A proline at the end of a glycine-rich loop is the landmark of this site on a DUF4160 domain-containing protein from Pseudomonadota. Beside it lie a short strand and a helix with both hydrophobic and charged side chains.

Target: MGTVLRIGGWRIMIYTNDHRPAHVHAVSPDGRAKILLNCPGGPIVAQEARGIDAPTLRHLMVAVDEHLQTLCQAWRTQHGDF

Starting antibody Fv: VH: QVQLQESGPGLVKPSETLSLTCTVSGFSVSDANVHWVRQAPGKGLEWLGVIWNDGKTNYNTPFTSRLTISVDTSKNQFSLKLSSVTAADTAVYYCARLTYALGGHWGQGTLVTVSS VL: EIVLTQSPDFQSVTPKEKVTITCRASQSVVFSLHWYQQKPDQSPKLLIKHVSYLNSGIPSRFSGSGSGTDFTLTINSLEAEDAATYYCQQSQSYPFTFGQGTKLEIK

Computed backbone of the complex, before any changes:
Amino acid sequence: MGTVLRIGGWRIMIYTNDHRPAHVHAVSPDGRAKILLNCPGGPIVAQEARGIDAPTLRHLMVAVDEHLQTLCQAWRTQHGDF
Amino acid sequence: QVQLQESGPGLVKPSETLSLTCTVSGFSVSDANVHWVRQAPGKGLEWLGVIWNDGKTNYNTPFTSRLTISVDTSKNQFSLKLSSVTAADTAVYYCARLTYALGGHWGQGTLVTVSS
Amino acid sequence: EIVLTQSPDFQSVTPKEKVTITCRASQSVVFSLHWYQQKPDQSPKLLIKHVSYLNSGIPSRFSGSGSGTDFTLTINSLEAEDAATYYCQQSQSYPFTFGQGTKLEIK
Repeated sequence: MGTVLRIGGWRIMIYTNDHRPAHVHAVSPDGRAKILLNCPGGPIVAQEARGIDAPTLRHLMVAVDEHLQTLCQAWRTQHGDF
Repeated sequence: QVQLQESGPGLVKPSETLSLTCTVSGFSVSDANVHWVRQAPGKGLEWLGVIWNDGKTNYNTPFTSRLTISVDTSKNQFSLKLSSVTAADTAVYYCARLTYALGGHWGQGTLVTVSS
Repeated sequence: EIVLTQSPDFQSVTPKEKVTITCRASQSVVFSLHWYQQKPDQSPKLLIKHVSYLNSGIPSRFSGSGSGTDFTLTINSLEAEDAATYYCQQSQSYPFTFGQGTKLEIK
């Protein structure tokens, strides 16, 4: 799978060869983060972050949380299970 | 408009099982996990547990032997059973959907009193 | 289990004052820290999510800050309607936990 959502300069991605539990990768040229979705209802958890400052990570988490239902559906479509 | 509403008997005798229902509307039980939280009179909030759409649960440690949370998808209902109750289980019980982007949705709460 | 400790437990405050409530976590919760307001006989109301983002409809006099283990809720220019009990809550790991609460009363 590729980019499911774009938040500023960050691409929110679900990888084709990833495994449960359901999560997304936030990626930019400068950094990356891994955010656990806890589908279907959350709450989301930041698991990894590199090359991303605290205000940006917080903003990304809020945006991922706002799109949680869409992201969980995209994960289920790609992987079948959470 | 997401709504959650707790229901059940307001009075339960010691040693018996407290049984509550959370009826939900505005979302499918397959799209959410539901949390149970209680509050003893004059005390703080205590998280009891969560159930996912597939029936998996996570319980707060003190309740693992007494608490059962379940889901009935045909009725759009979640249930809580707490066995072997004592006066210490007297509380307002809430069911809640803790999807923070949507503002969180809590039922109005239902008081359960454990008394002879 | 992540224990959340609030300070103070109780505060009597004058309208228009700035109020600060702290929440300390026993281990890092990163940004999975939220604040609730609860008035007598009401369900908890989400004020602030993910440390610093106001929930819809919450007045701008409320703000939050912090990360990791140390967090602060600030009410800038207290209103009489803000008399309530405030709770922090973490969603970083199960079991979810709440702080013990901070009760604010108006002088």

Every structure and change in binding here is predicted, not measured. H: and L: mark the binder's heavy and light chains, unprefixed residues belong to the target, and numbering runs sequentially along each chain. Each mutant is built on and compared with the incumbent, the best design so far.

## Mutant 1: H:L98Q

Under H:L98Q, interaction with the target is predicted to be disfavoured. This CDR-H3 leucine only grazes G41 and P43, yet with glutamine the complex cannot be placed reliably. A polar amide probably suits the proline's nonpolar surroundings poorly.

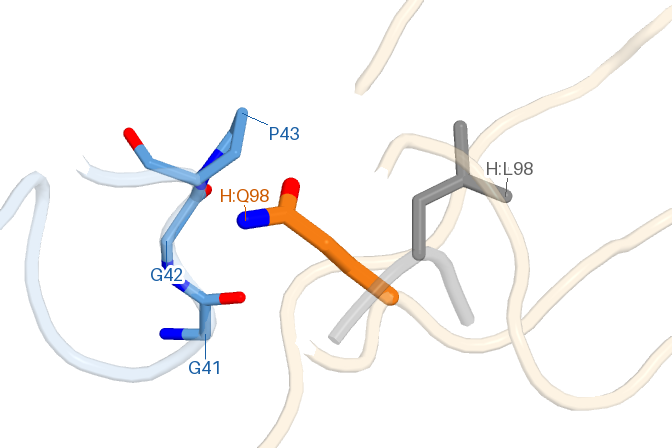
H:L98Q laid onto the incumbent's pose near G41, G42 and P43, with the old side chain gray, the new one orange and target residues blue. Here and below, any dashes link polar atoms that lie close in one sampled model; the text goes by what most predictions agree on, which may be fewer bonds.

## Mutant 2: L:S91Y

With L:S91Y, binding drops sharply, per the model. The CDR-L3 serine rests against P43, and the mutant has no dependable binding mode. There may simply be no room for a tyrosine ring.

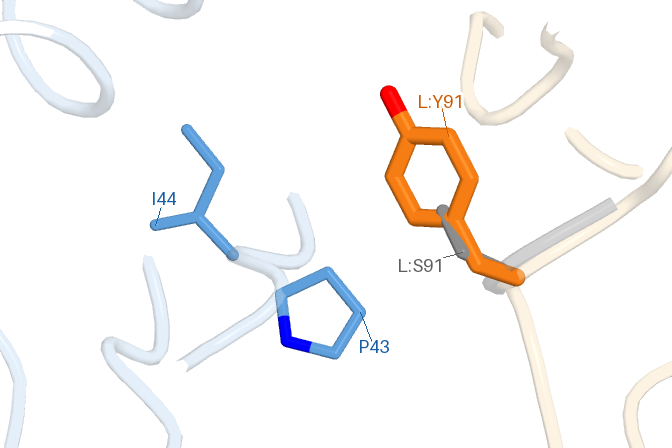
L:S91Y overlaid on the incumbent's pose beside P43 and I44.

## Mutant 3: H:N33I

Modelling suggests that, upon H:N33I, the binder loses much of its affinity. The CDR-H1 asparagine hydrogen-bonds to the backbone of G42. Isoleucine's side chain cannot do that, which may be why the mutant's placement is uncertain.

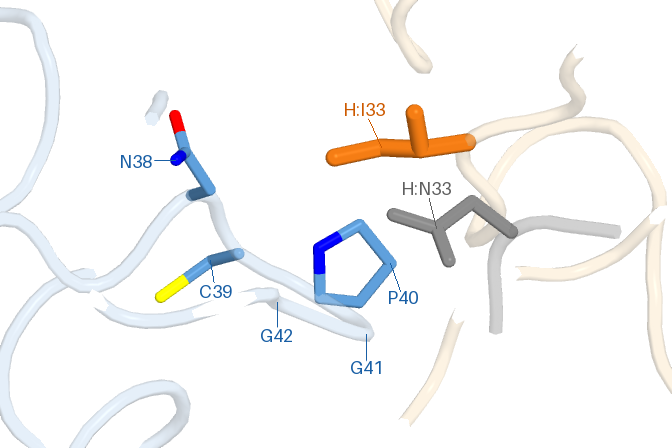
H:N33I beside the target loop from N38 to G42.

## Mutant 4: H:T99R

The H:T99R mutant's predicted affinity increases, making it the incumbent. In CDR-H3, threonine's hydrogen bond to the G41 backbone gives way to an arginine that forms a salt bridge with D65, bonds to its backbone and lies against L68. Reaching the helix with a complementary charge plausibly explains the gain. Elsewhere, H:W52 picks up a bond to the C39 backbone, while H:N53 eases off P40.

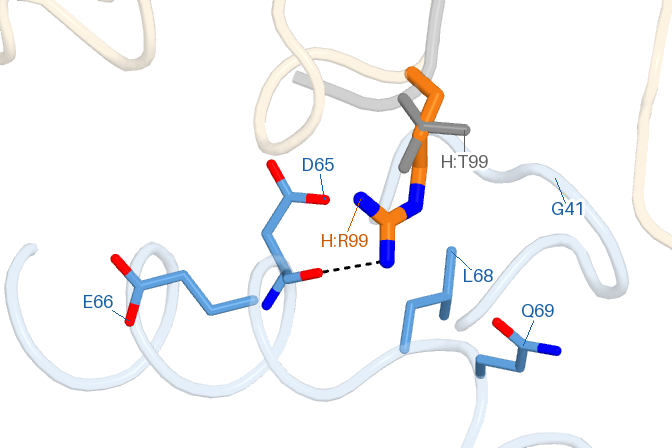
H:T99R with G41, D65 and L68.

## Mutant 5: H:A101R and L:S32D

Together, H:A101R and L:S32D likely disfavour complex formation strongly. The CDR-H3 alanine sits against D65 and E66, its backbone bonded to D65, while the CDR-L1 serine brushes I44, V45 and M61. No trustworthy complex emerges for the pair. Bulk by the helix or charge by the hydrophobic patch could be responsible, but the effects cannot be separated.

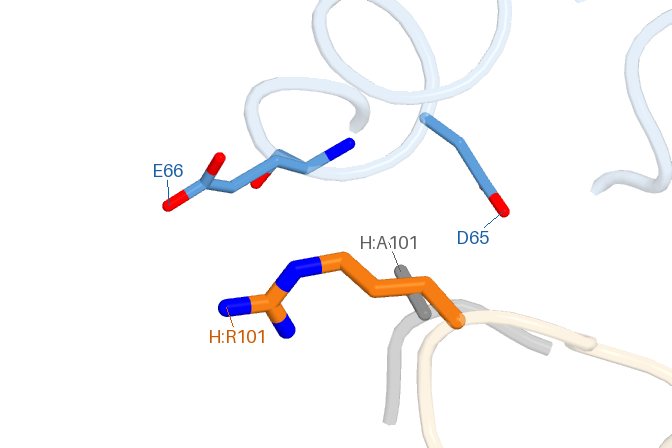
H:A101R next to D65 and E66.

## Mutant 6: H:D31I

Under H:D31I, the interaction is expected to be essentially unaffected, so the incumbent stays. Either side chain at this CDR-H1 position only skims P40, G41 and Q69. The bond from H:W52 to C39 disappears at no evident cost.

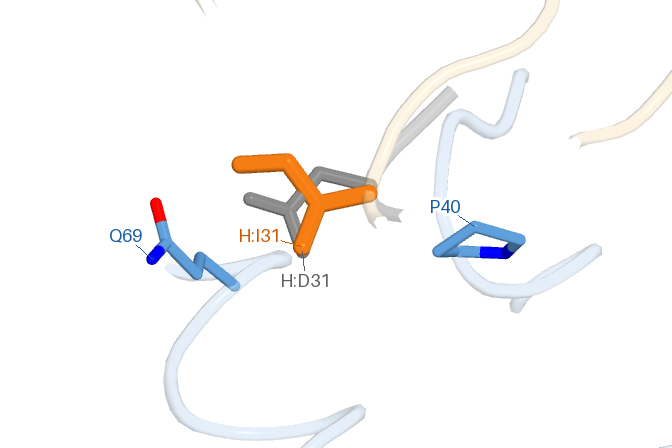
H:D31I near P40 and Q69.

## Mutant 7: L:S32R

With L:S32R, modelled binding falls steeply. Serine makes glancing contact with I44, V45 and M61, and arginine leaves the binding mode unresolved. A long, charged side chain probably fits badly against this nonpolar patch.

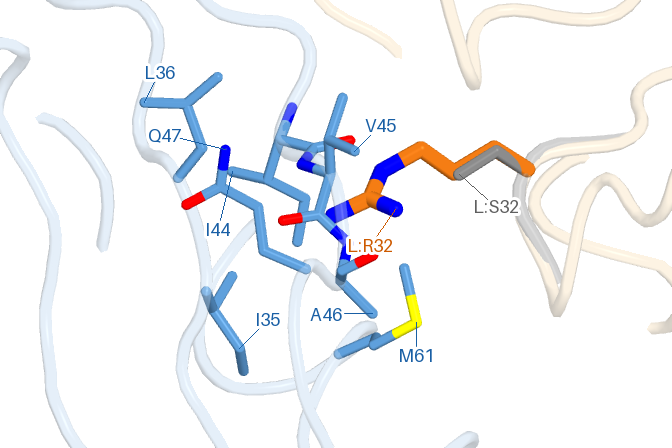
L:S32R laid onto the incumbent's pose near I44, V45 and M61.

## Mutant 8: L:F31R

Modelling suggests that L:F31R costs the binder a great deal of affinity. The CDR-L1 phenylalanine lies along A54, L57, R58 and M61, whereas the mutant cannot be positioned with confidence. Positive charge near R58, on an otherwise hydrophobic stretch, is a plausible culprit.

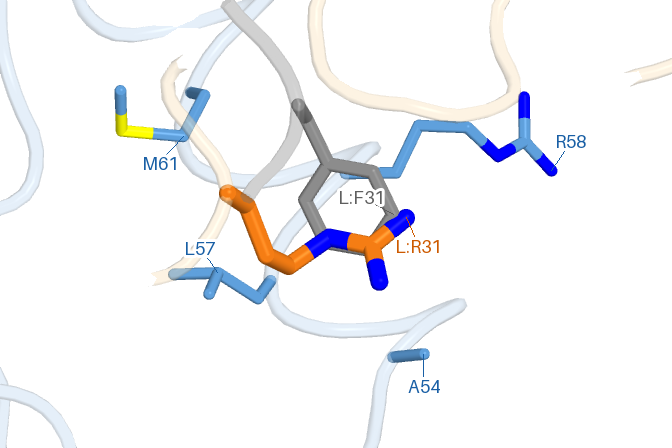
L:F31R with A54, L57, R58 and M61.

## Mutant 9: H:N53G

The H:N53G mutant's computed affinity rises, and it takes over as incumbent. The CDR-H2 asparagine hardly reaches P40, and glycine makes no lasting contact. However, H:W52 gains a hydrogen bond to the P40 backbone and H:R99 settles against G41, so glycine may help by letting its neighbours seat better.

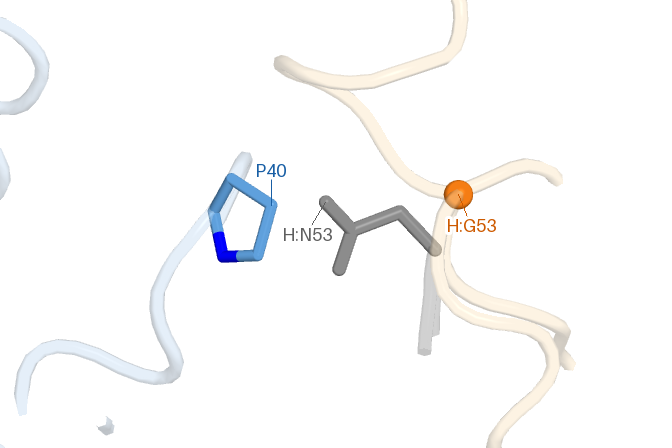
H:N53G beside P40.

## Mutant 10: L:Q92N

L:Q92N likely leaves complex formation unaffected and is not kept. The CDR-L3 glutamine hydrogen-bonds to the A46 backbone, while the shorter asparagine merely brushes V45. That bond apparently contributes little.

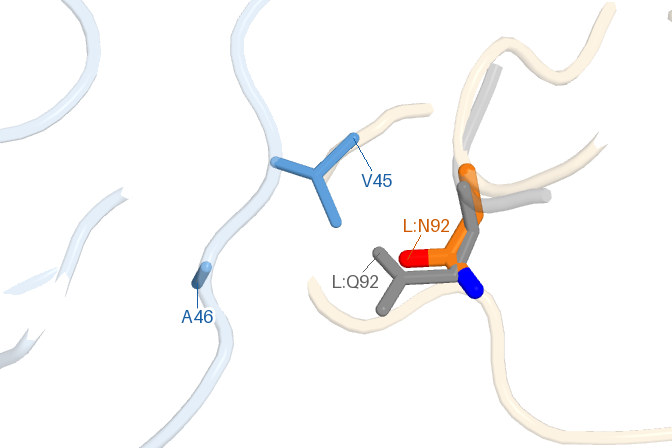
L:Q92N by V45 and A46.

## Mutant 11: H:W52Y and H:L98F

Under H:W52Y plus H:L98F, the interaction is predicted to be favoured, and both substitutions carry forward. In CDR-H2, tyrosine gives up tryptophan's hydrogen bond and close contact with P40, only skimming N38 to P40. In CDR-H3, phenylalanine presses on P43, which leucine scarcely reached.

Around them, H:Y100 shifts from P43 to I44 and M61, H:N33 trades a backbone bond at P40 for one at G41, and H:R99 leaves G41. Aromatic rings pair well with proline, which could explain the gain, but neither substitution is tested alone.

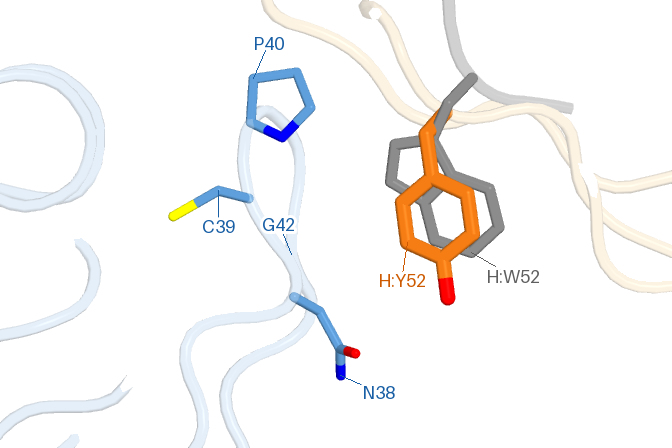
H:W52Y alongside N38, C39, P40 and G42.

## Mutant 12: H:Y100Q

With H:Y100Q, binding drops heavily, per the model. The CDR-H3 tyrosine spans I44, M61, V62 and D65, and glutamine retains only D65. H:N33 also loses its bond to G41. New light-chain contacts with M61, V62 and P43 apparently cannot replace the ring's hydrophobic coverage.

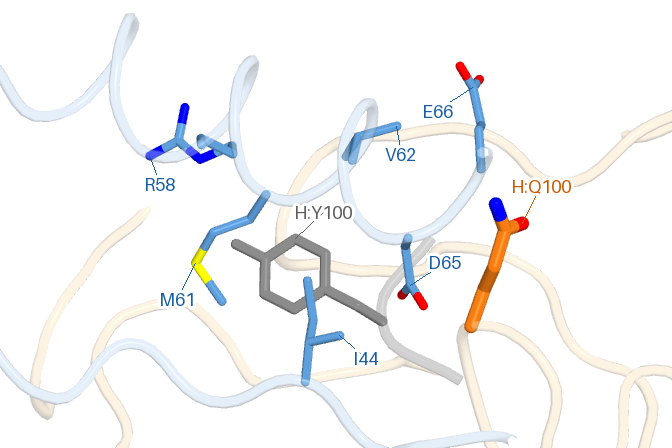
H:Y100Q among I44, M61, V62 and D65.

## Mutant 13: L:F31A

Modelling suggests that, upon L:F31A, the binder gains affinity, giving a new incumbent. Phenylalanine leans on A54 and L57, while alanine has no persistent contact. H:A101 gains contact with V62, and L:Q92 loses it with V45. The contacts do not fully explain this, though a smaller residue may let the Fv settle better. Since the ring is dispensable here, arginine's earlier penalty more likely reflects its own charge or length.

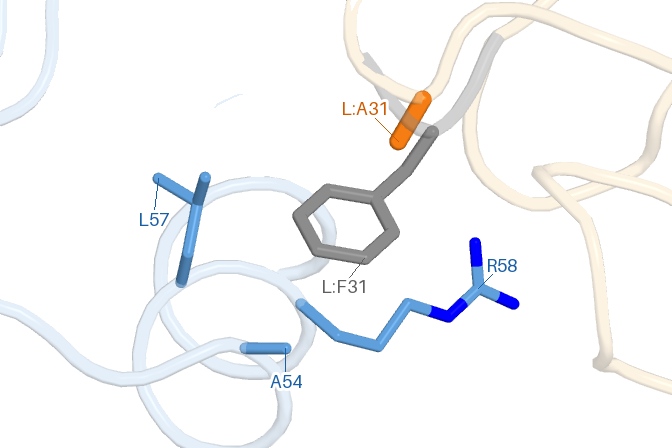
L:F31A near A54, L57 and R58.

## Mutant 14: H:Y52T

The H:Y52T mutant's predicted affinity is maintained, and tyrosine stays. Threonine sits against P40, where tyrosine only skirts the loop, and a like-charge approach between H:D54 and D81 disappears. Neither brings a clear benefit, so the position seems tolerant.

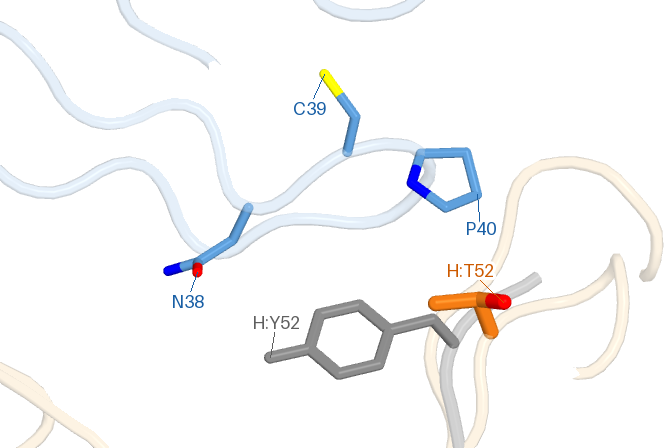
H:Y52T with N38, C39 and P40.

## Mutant 15: L:F96R

L:F96R likely disfavours complex formation by a wide margin. The CDR-L3 phenylalanine rests on P43, but arginine only grazes it and N38. The salt bridge from H:K56 to D81 and the contact of H:Y100 with R58 also go. The proline again appears to prefer nonpolar company.

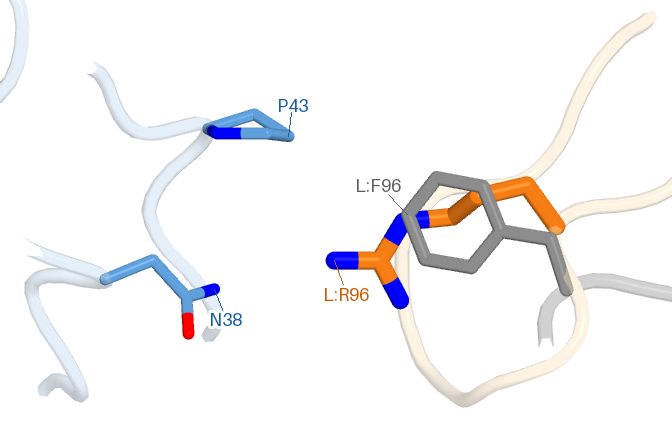
L:F96R beside N38 and P43.

## Mutant 16: H:A101M

Under H:A101M, the interaction is expected to be disfavoured. Methionine keeps alanine's contact with V62 and its backbone bond to D65, and adds contact with D65 and E66. But H:Y100 loses R58, and L:K49 also parts from that like charge. The extra bulk may nudge the binder off the helix.

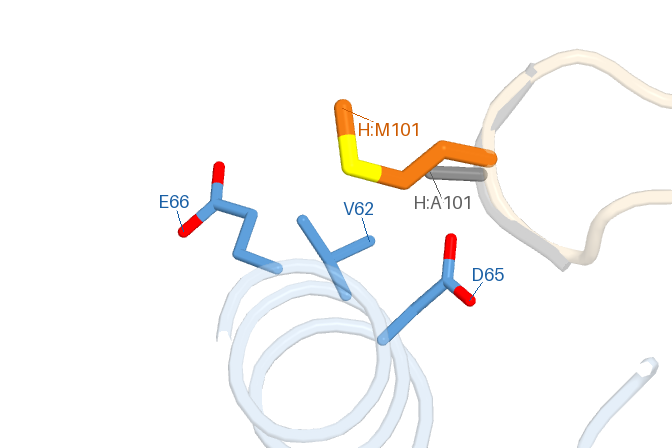
H:A101M against V62, D65 and E66.

## Mutant 17: L:V30Y

With L:V30Y, modelled binding holds steady, so valine remains. This CDR-L1 side chain brushes A46 as valine and Q47 as tyrosine, and is probably too peripheral to matter much.

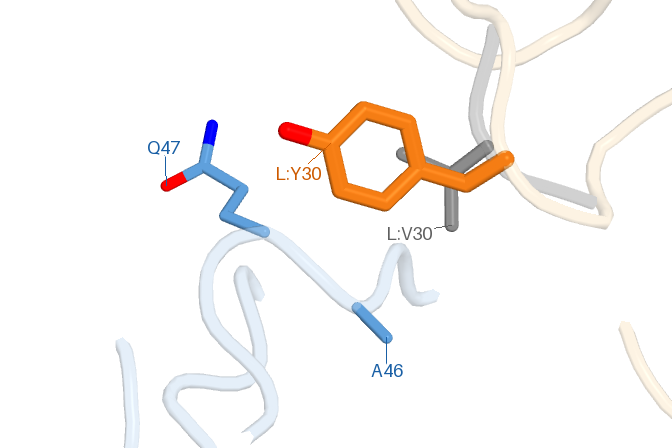
L:V30Y near A46 and Q47.

## Mutant 18: H:D31L

Modelling suggests that the binder retains its affinity upon H:D31L, and the incumbent stands. Aspartate by now lies against Q69 and hydrogen-bonds to it, while leucine keeps the contact without the bond. As with isoleucine, losing the charge seems to cost little.

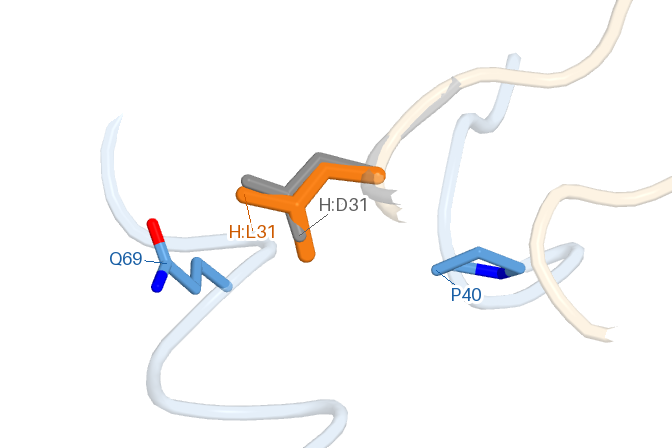
H:D31L with P40 and Q69.

## The resulting design

The best design is mutant 13, carrying H:W52Y, H:N53G, H:L98F, H:T99R and L:F31A. Its predicted binding is far better than the start's, and its interface is modelled with confidence.

Final Fv: VH: QVQLQESGPGLVKPSETLSLTCTVSGFSVSDANVHWVRQAPGKGLEWLGVIYGDGKTNYNTPFTSRLTISVDTSKNQFSLKLSSVTAADTAVYYCARFRYALGGHWGQGTLVTVSS VL: EIVLTQSPDFQSVTPKEKVTITCRASQSVVASLHWYQQKPDQSPKLLIKHVSYLNSGIPSRFSGSGSGTDFTLTINSLEAEDAATYYCQQSQSYPFTFGQGTKLEIK

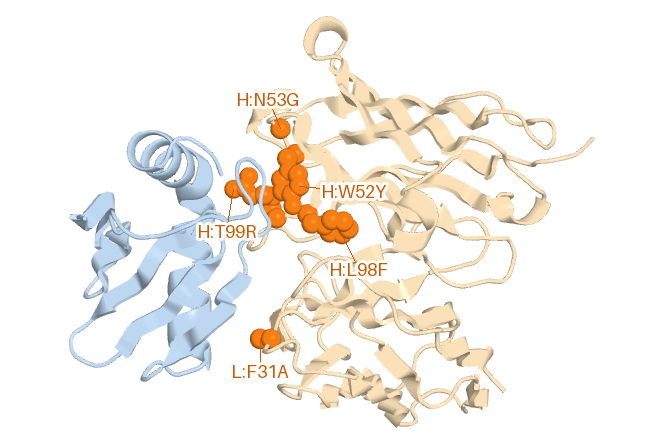
The whole final complex, with the target pale blue, the binder pale orange and side chains that differ from the start as orange spheres.

## What this target wants

On the loop, the predictions favour nonpolar rings against P43, from L:F96 and probably H:F98, although the latter's gain is shared with H:W52Y. They also favour a polar partner for the loop's backbone: H:N33 bonds to N38, G41 and G42. On the helix side, they favour arginine at H:99 to pair with D65, and tyrosine at H:100 to cover I44, R58, M61, V62 and D65.

Around those anchors, small residues fare best: glycine at H:53, alanine at H:101 and L:31, and serine at L:32 and L:91. The single substitutions tried at H:31, H:52, L:30 and L:92 make little difference. The predictions argue against long polar or charged side chains beside P43, a hydrophobic replacement for H:N33, arginine at L:31 or L:32, and added bulk at L:91 or H:101, even when it makes more contact.